A helical minibinder against an ESAT-6-like protein

A lone tryptophan sat among the phenylalanines, leucines and methionines of the site we will look at, a long, mostly helical surface on an ESAT-6-like protein from Novacetimonas. Facing it was an 87-residue minibinder with two helices. The structures were predicted, and every verdict on binding was computed from them, not measured.

The target was: MIDTTALIGVLNDYDAALLRSREAIQAAFEQLEQSWTMFATVYSGQAAEQFADMFNASVLKMRECNEAMDAIQKALQVRIEVLTRLDTAGAGI

The binder began as: QSILEIIIALENAAKAVIKATKKLIRALRDFLEEVEEEEEAEEEKEEAEEEIKLDEKLLSYLNWLLPFIKAFKAAVKEKEEEEEEED

Modelled complex:
């Protein structure tokens, strides 16, 4: 069984690992979007346009995934802040 | 900048997203194992499971797109080799 102080420690370690991983994903995804934009500029033809629509839709869905992941991480940070205040308030009595 | 260099950059960026996303899934699974028996982390466990689903969806888009990128790279490279042989 884990106490509140130990839980806060576990959640802080988890948040740090998520932050590092999220930063790597964001940097790589920005490179993907930039590379795709360049490719789409030089890519032409009717079959190419149909594929480009599909690829662009996939990039948009991937961006939505990244935004949802960011929201989850921010919620975690709020939860850690709340737990920390509760733990500190109990100690400060 | 040549079309081949642009396609190579696109392929490398896709692979980088895949690699980083797999590392995130590993971190999420490590967390879920660490707090497996902790009822006070239930909301965080549910959110980590949802994040894994989002990460797996991100991977599925990239795994589907990557073969197309590789096919275009091969076609461009073959065309460039044909032009060189004509000289």
């Amino acid at each position: 069984m884990i106490d509140t102080t130990a839980l806060i420690g576990v959640l802080n370690d988890y948040d740090a690992a998520l932050l590092r991983s999220r930063e790597a994903i964001q940097a790589a995804f920005e490179q993907l979007e930039q590379s795709w934009t360049m490719f789409a500029t030089v890519y032409s033809g009717q079959a190419a346009e149909q594929f480009a629509d599909m690829f662009n839709a996939s990039v948009l869905k991937m961006r939505e995934c990244n935004e949802a992941m960011d929201a989850i991480q921010k919620a975690l940070q709020v939860r850690i802040e709340v737990l920390t205040r509760l733990d500190t308030a109990g100690a400060g009595i | 900048q040549s079309i081949l260099e642009i396609i190579i950059a696109l392929e490398n960026a896709a692979k980088a997203v895949i690699k980083a996303t797999k590392k995130l899934i590993r971190a999420l699974r490590d967390f879920l194992e660490e707090v497996e028996e902790e009822e006070e982390a239930e909301e965080e466990k549910e959110e980590a499971e949802e994040e894994i689903k989002l990460d797996e969806k991100l991977l599925s888009y990239l795994n589907w797109l990557l073969p197309f990128i590789k096919a275009f790279k091969a076609a461009v490279k073959e065309k460039e080799e044909e032009e060189e042989e004509e000289d």

That tryptophan, the target's W36, met the binder's L10. From there the binder's first helix ran along the target to Y14 and V10, and its second returned past R79, M62 and F51. Each design was compared with the parent sequence, meaning the best one so far.

We began with E43G in the binder's second helix, and predicted affinity fell far below that of the parent sequence. Neither glutamate nor glycine held a steady target contact, yet the binding pose changed. Glycine may have weakened the helix, but the contacts offered no explanation.

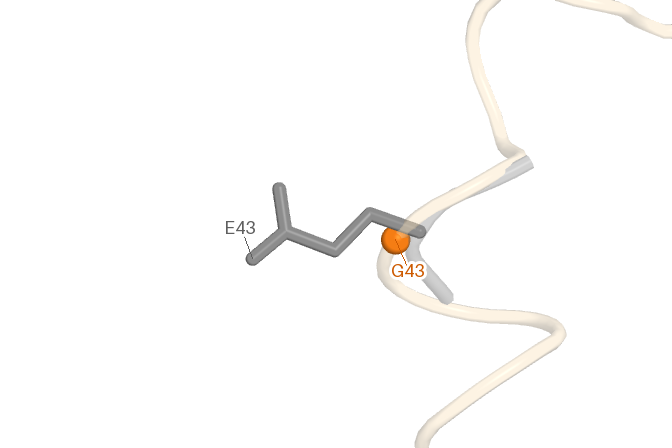
E43G, with no target residue near enough to draw; in the close-ups, old side chains are gray, new ones orange and target residues blue. Only one of the repeated predictions is pictured each time, with dashes for its possible hydrogen bonds; the text follows the consensus of the predictions, so the two can differ.

Following A14M in the first helix, modelled affinity dropped sharply. The alanine had grazed the target's L32, whereas methionine lay against I25 in a shifted pose. The binder's F68 gained the target's M54, but its V17, L24 and L28 lost L32, I25 and L18, respectively. The longer side chain perhaps disturbed the fit along the helix.

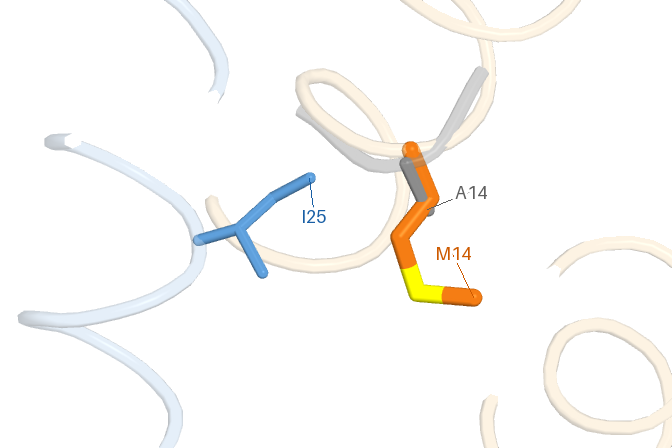
A14M with the target's I25.

The design combining A16I, T21I, L65V and F68Y was expected to bind far less avidly than the parent sequence. The binder's A16 and T21 had brushed the target's A28 and I25, while L65 and F68 had shared its F51, with L65 also reaching F55. No reliable pose emerged, so there were no new contacts to read and no single swap to blame.

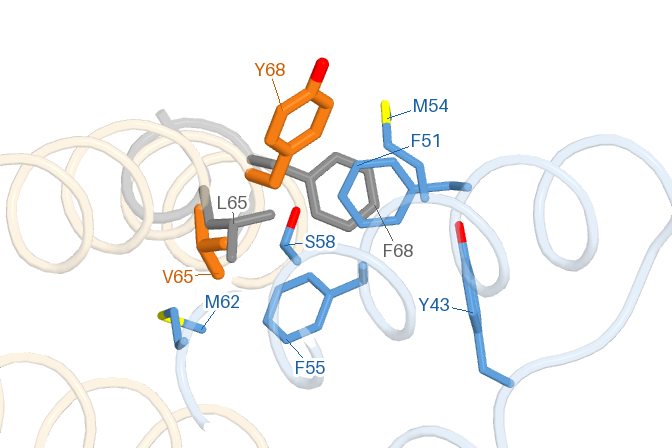
L65V and F68Y, laid onto the earlier pose, with the target's Y43, F51, M54, F55, S58 and M62.

Predicted affinity after L24R stood below that of the parent sequence. This first-helix leucine had rested against the target's S21, I25 and M69. Arginine met L11, Y14 and L76 instead, in a different pose. A long, charged side chain probably suited the original, largely nonpolar patch poorly.

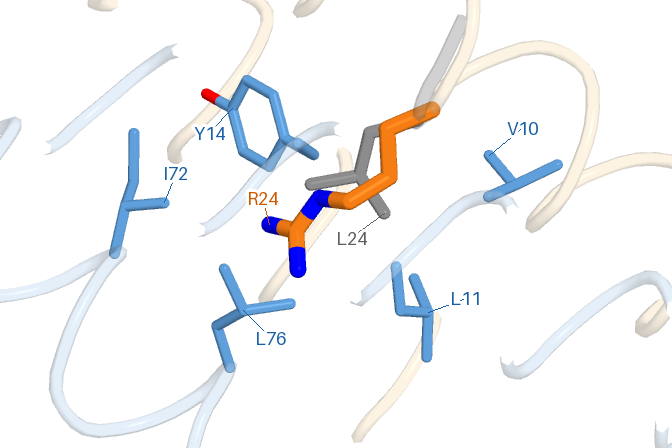
L24R with the target's V10, L11, Y14, I72 and L76.

In the K57L design, modelled recognition of the target was much poorer. Neither side chain at this second-helix position made a lasting target contact, so the contacts left the loss and the altered pose unexplained.

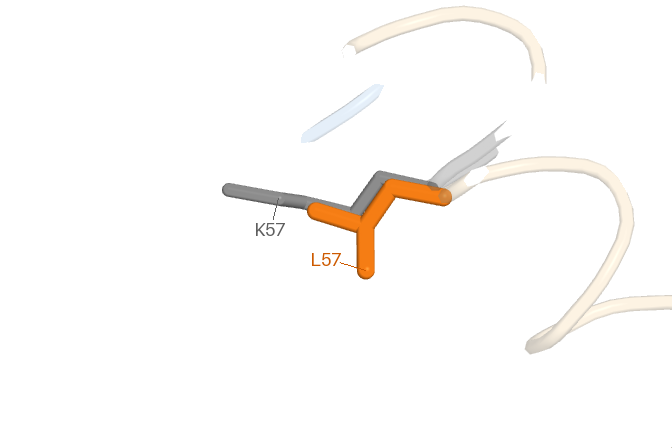
K57L, with no target residue near enough to draw.

With E40L in the binder's connecting loop, predicted affinity decreased. Glutamate had only skimmed the target's L7, and leucine settled against I2. That was a reasonable hydrophobic pairing, but it came with a different pose and no net benefit.

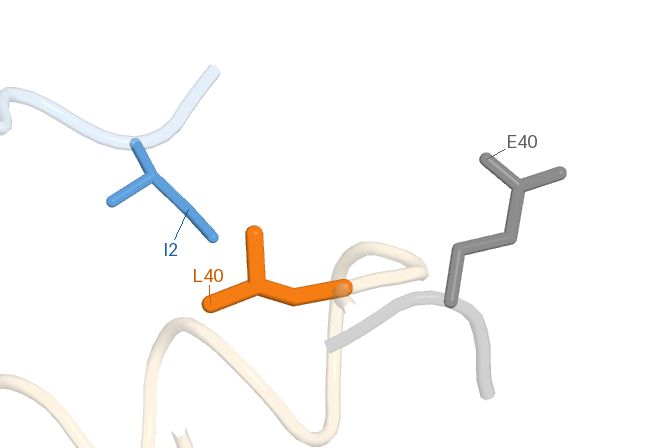
E40L with the target's I2.

Following A9G, A16S, E34D and E40A together, computed affinity fell a long way. The binder rearranged on the target, and positions 9, 34 and 40 lost touch with the target's S35, V10 and L7, respectively. Serine 16 grazed S21 where alanine had grazed A28. Shorter side chains and a less stable first helix could both have contributed.

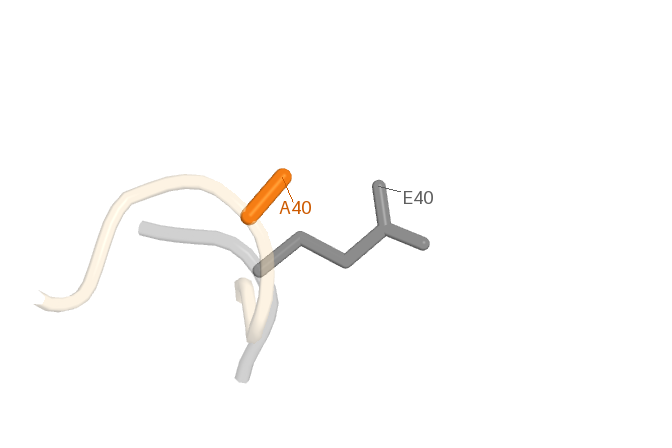
E40A, with no target residue near enough to draw.

The L54K design was expected to bind much less avidly than the parent sequence. Leucine, in the second helix, had covered the target's C65, while lysine lay against I72 in another pose. The likely cost was placing a charge on a surface that favored a nonpolar partner.

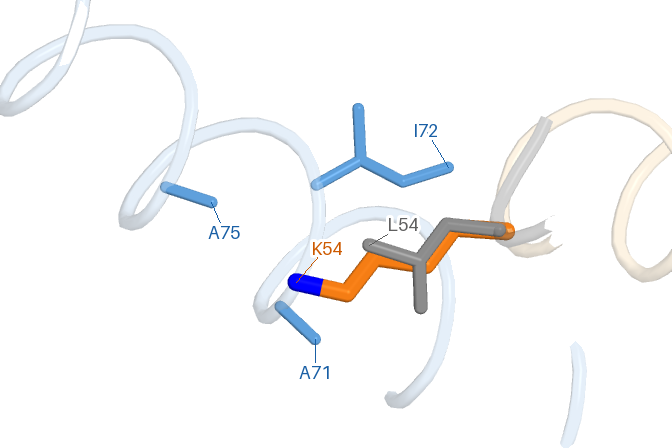
L54K with the target's A71, I72 and A75.

Modelled affinity after F72Y stood below that of the parent sequence. The phenylalanine, late in the second helix, had nestled against the target's F39 and Y43. Tyrosine met L32, F51 and F55 in a changed pose. Its hydroxyl may have been hard to accommodate in the original aromatic cluster.

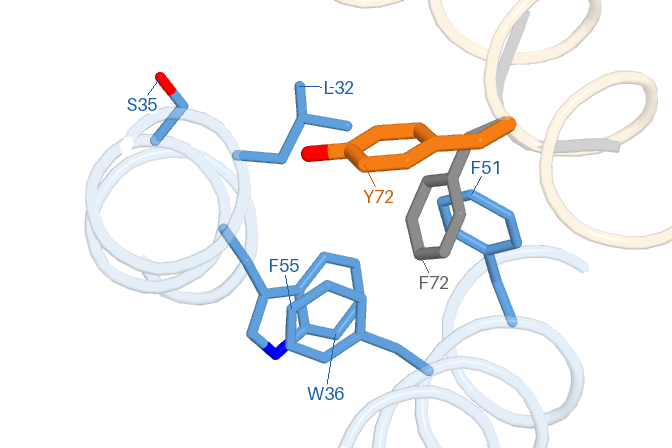
F72Y with the target's L32, S35, W36, F51 and F55.

In the F31H design, predicted recognition was poorer. This first-helix phenylalanine had spanned the target's V10, L11 and Y14, whereas histidine reached just L7, with the binder placed differently. A smaller, more polar ring presumably covered that hydrophobic patch less well.

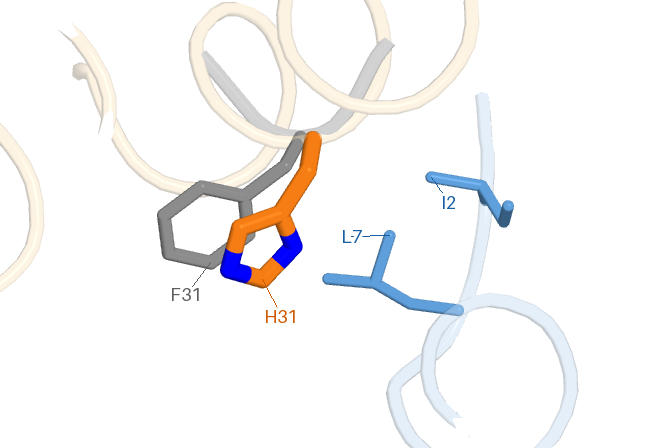
F31H with the target's I2 and L7.

With A14Q, A16L, F31L and L65Q, predicted affinity decreased steeply. In the new pose, the binder's Q14 met the target's I25, L16 brushed S21, and L31 moved to I2 and L7. Glutamine 65 left the leucine's partners, F51 and F55, to lie against K61 and M62 and hydrogen-bond to the side chain and backbone of S58. Those bonds apparently could not offset the combined disruption.

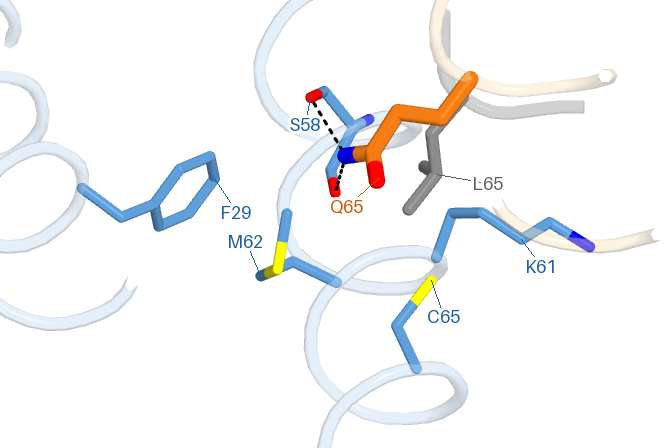
L65Q with the target's F29, S58, K61, M62 and C65.

Following A27V in the first helix, modelled affinity increased. Alanine had hardly reached the target's A17, and valine sat firmly against it. Elsewhere the binder's L10, E50 and L65 gained the target's F55, I72 and S58, respectively. A little extra nonpolar bulk seemed to fill the space opposite a small target residue. This design became the parent sequence.

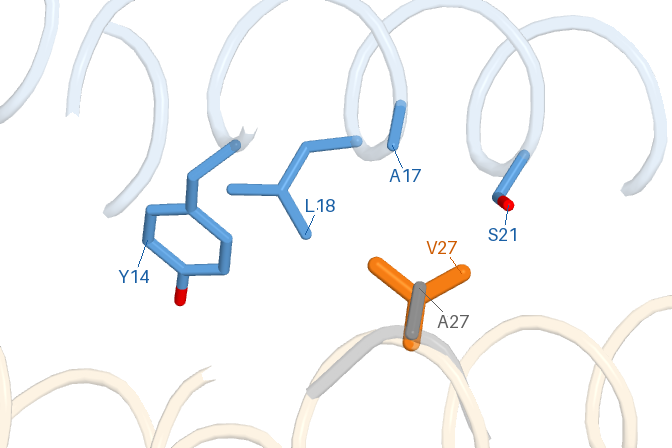
A27V with the target's Y14, A17, L18 and S21.

The design carrying Q1M, L54V, L65F and F72L was expected to bind far less avidly than this new parent sequence. As the pose shifted, the binder's position 1 drifted from the target's M38 to Q31, and V54 traded C65, A68 and M69 for I72. F65 kept S58 but exchanged F55 for M62, and L72 kept F51 but lost Y43 and A47. Every new side chain was hydrophobic, which suggested that shape mattered too.

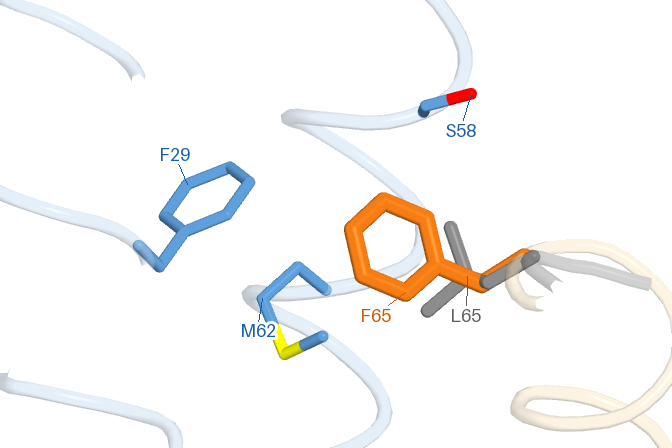
L65F with the target's F29, S58 and M62.

Predicted affinity after Q1W, I3Y, E38M and E40W stood far below that of the parent sequence. The binder's W1, Y3 and W40 turned glancing contacts into firmer ones with the target's M38, V42 and L7. M38 in the binder's loop stayed against the target's I2 but lacked the glutamate's hydrogen bond to its backbone, and the binder's D55 lost M69. These changes did not readily explain so large a drop.

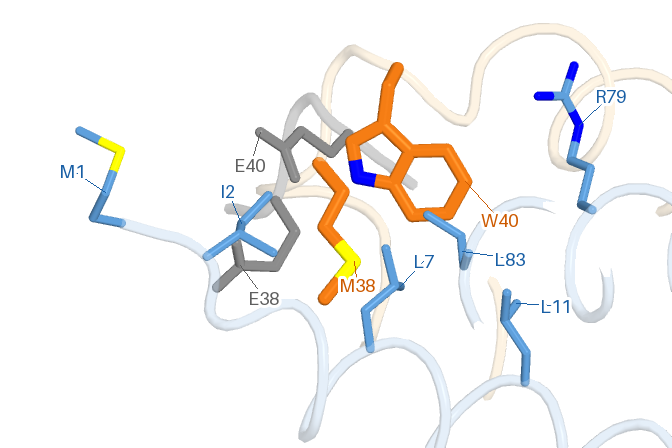
E40W and E38M with the target's M1, I2, L7, L11, R79 and L83.

In the design with T21V, L28H, L58F and W64F, modelled recognition was better. Valine 21 replaced threonine's hydroxyl with a methyl and closed against the target's I25. Histidine 28 kept the leucine's contacts with Y14 and L18 and added a hydrogen bond to Y14. Phenylalanine 58 held M62, gave up M69 and reached F29 and C65, while F64 retained the tryptophan's contact with M54. Closer nonpolar fit and the new bond were plausible contributors, though no swap was tested alone. All four joined A27V in the parent sequence.

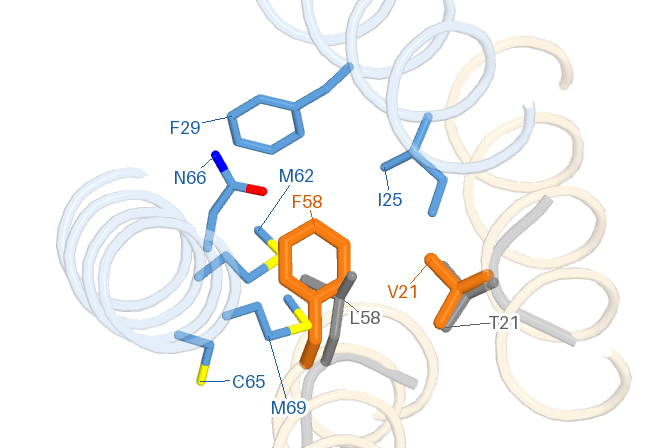
L58F and T21V with the target's I25, F29, M62, C65, N66 and M69.

With L24T, E38L, E44V and F68V, predicted affinity roughly matched that of the parent sequence. Threonine 24 kept the target's I25, lost R22 and hydrogen-bonded to S21, and L38 stayed against I2. Valine 44 gave up the salt bridge to R79 but still touched it and L11, and added L76. V68 held F51 but lost M54. Gains and losses may have cancelled, and these swaps were not kept.

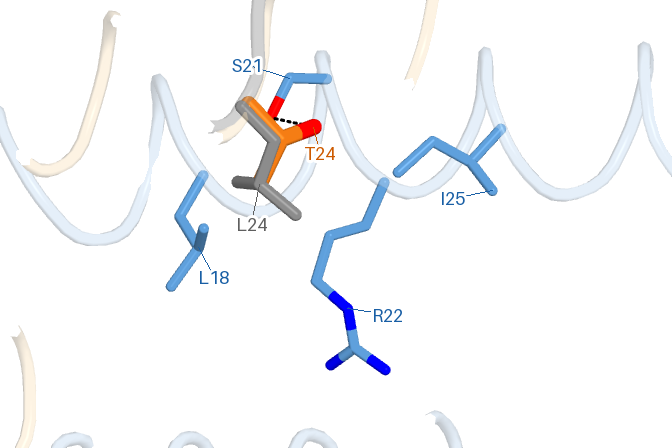
L24T with the target's L18, S21, R22 and I25.

The best design overall therefore carried T21V, A27V, L28H, L58F and W64F. It was predicted to bind far better than the start, with a confidently modelled interface.

Its sequence was: QSILEIIIALENAAKAVIKAVKKLIRVHRDFLEEVEEEEEAEEEKEEAEEEIKLDEKFLSYLNFLLPFIKAFKAAVKEKEEEEEEED

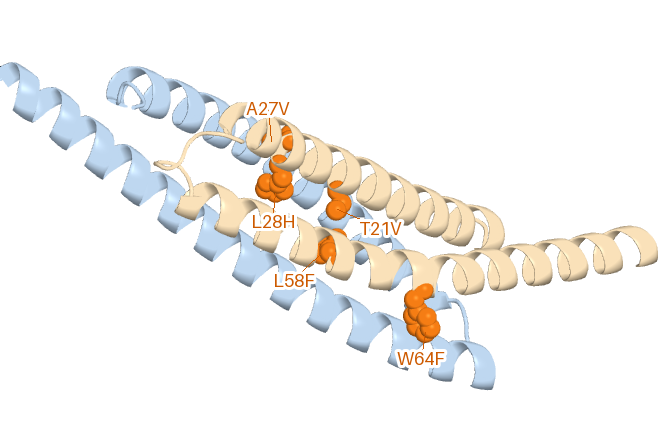
The whole final complex, with the target pale blue, the binder pale orange and side chains that differ from the start as orange spheres.

So what did this target want? The predictions favored a long hydrophobic seam across both binder helices. In the first, I6, I7 and L10 covered the target's surface around W36 and F39, and F31 spanned V10, L11 and Y14. Valine suited position 27, opposite the target's A17, the only gain traced to a single swap. V21 against the target's I25 and H28 bonded to its Y14 were favored as part of a group.

In the second helix, the predictions favored leucine at 54, phenylalanine at 72 among the target's aromatic rings and, within that same group of swaps, phenylalanines at 58 and 64. L65 lay against the target's F51 and F55, and every design replacing it fared badly, though always with other swaps present. Threonine at 24, valine at 68 and loss of the salt bridge from 44 were tolerated in combination.

The predictions disfavored positive charge at binder positions 24 and 54, more polar rings at 31 and 72, long side chains at 14, and glycine at 43. Leucine at 40 or 57 also lowered predicted affinity, so extra hydrophobicity appeared useful only where it fitted the target's surface and preserved the pose.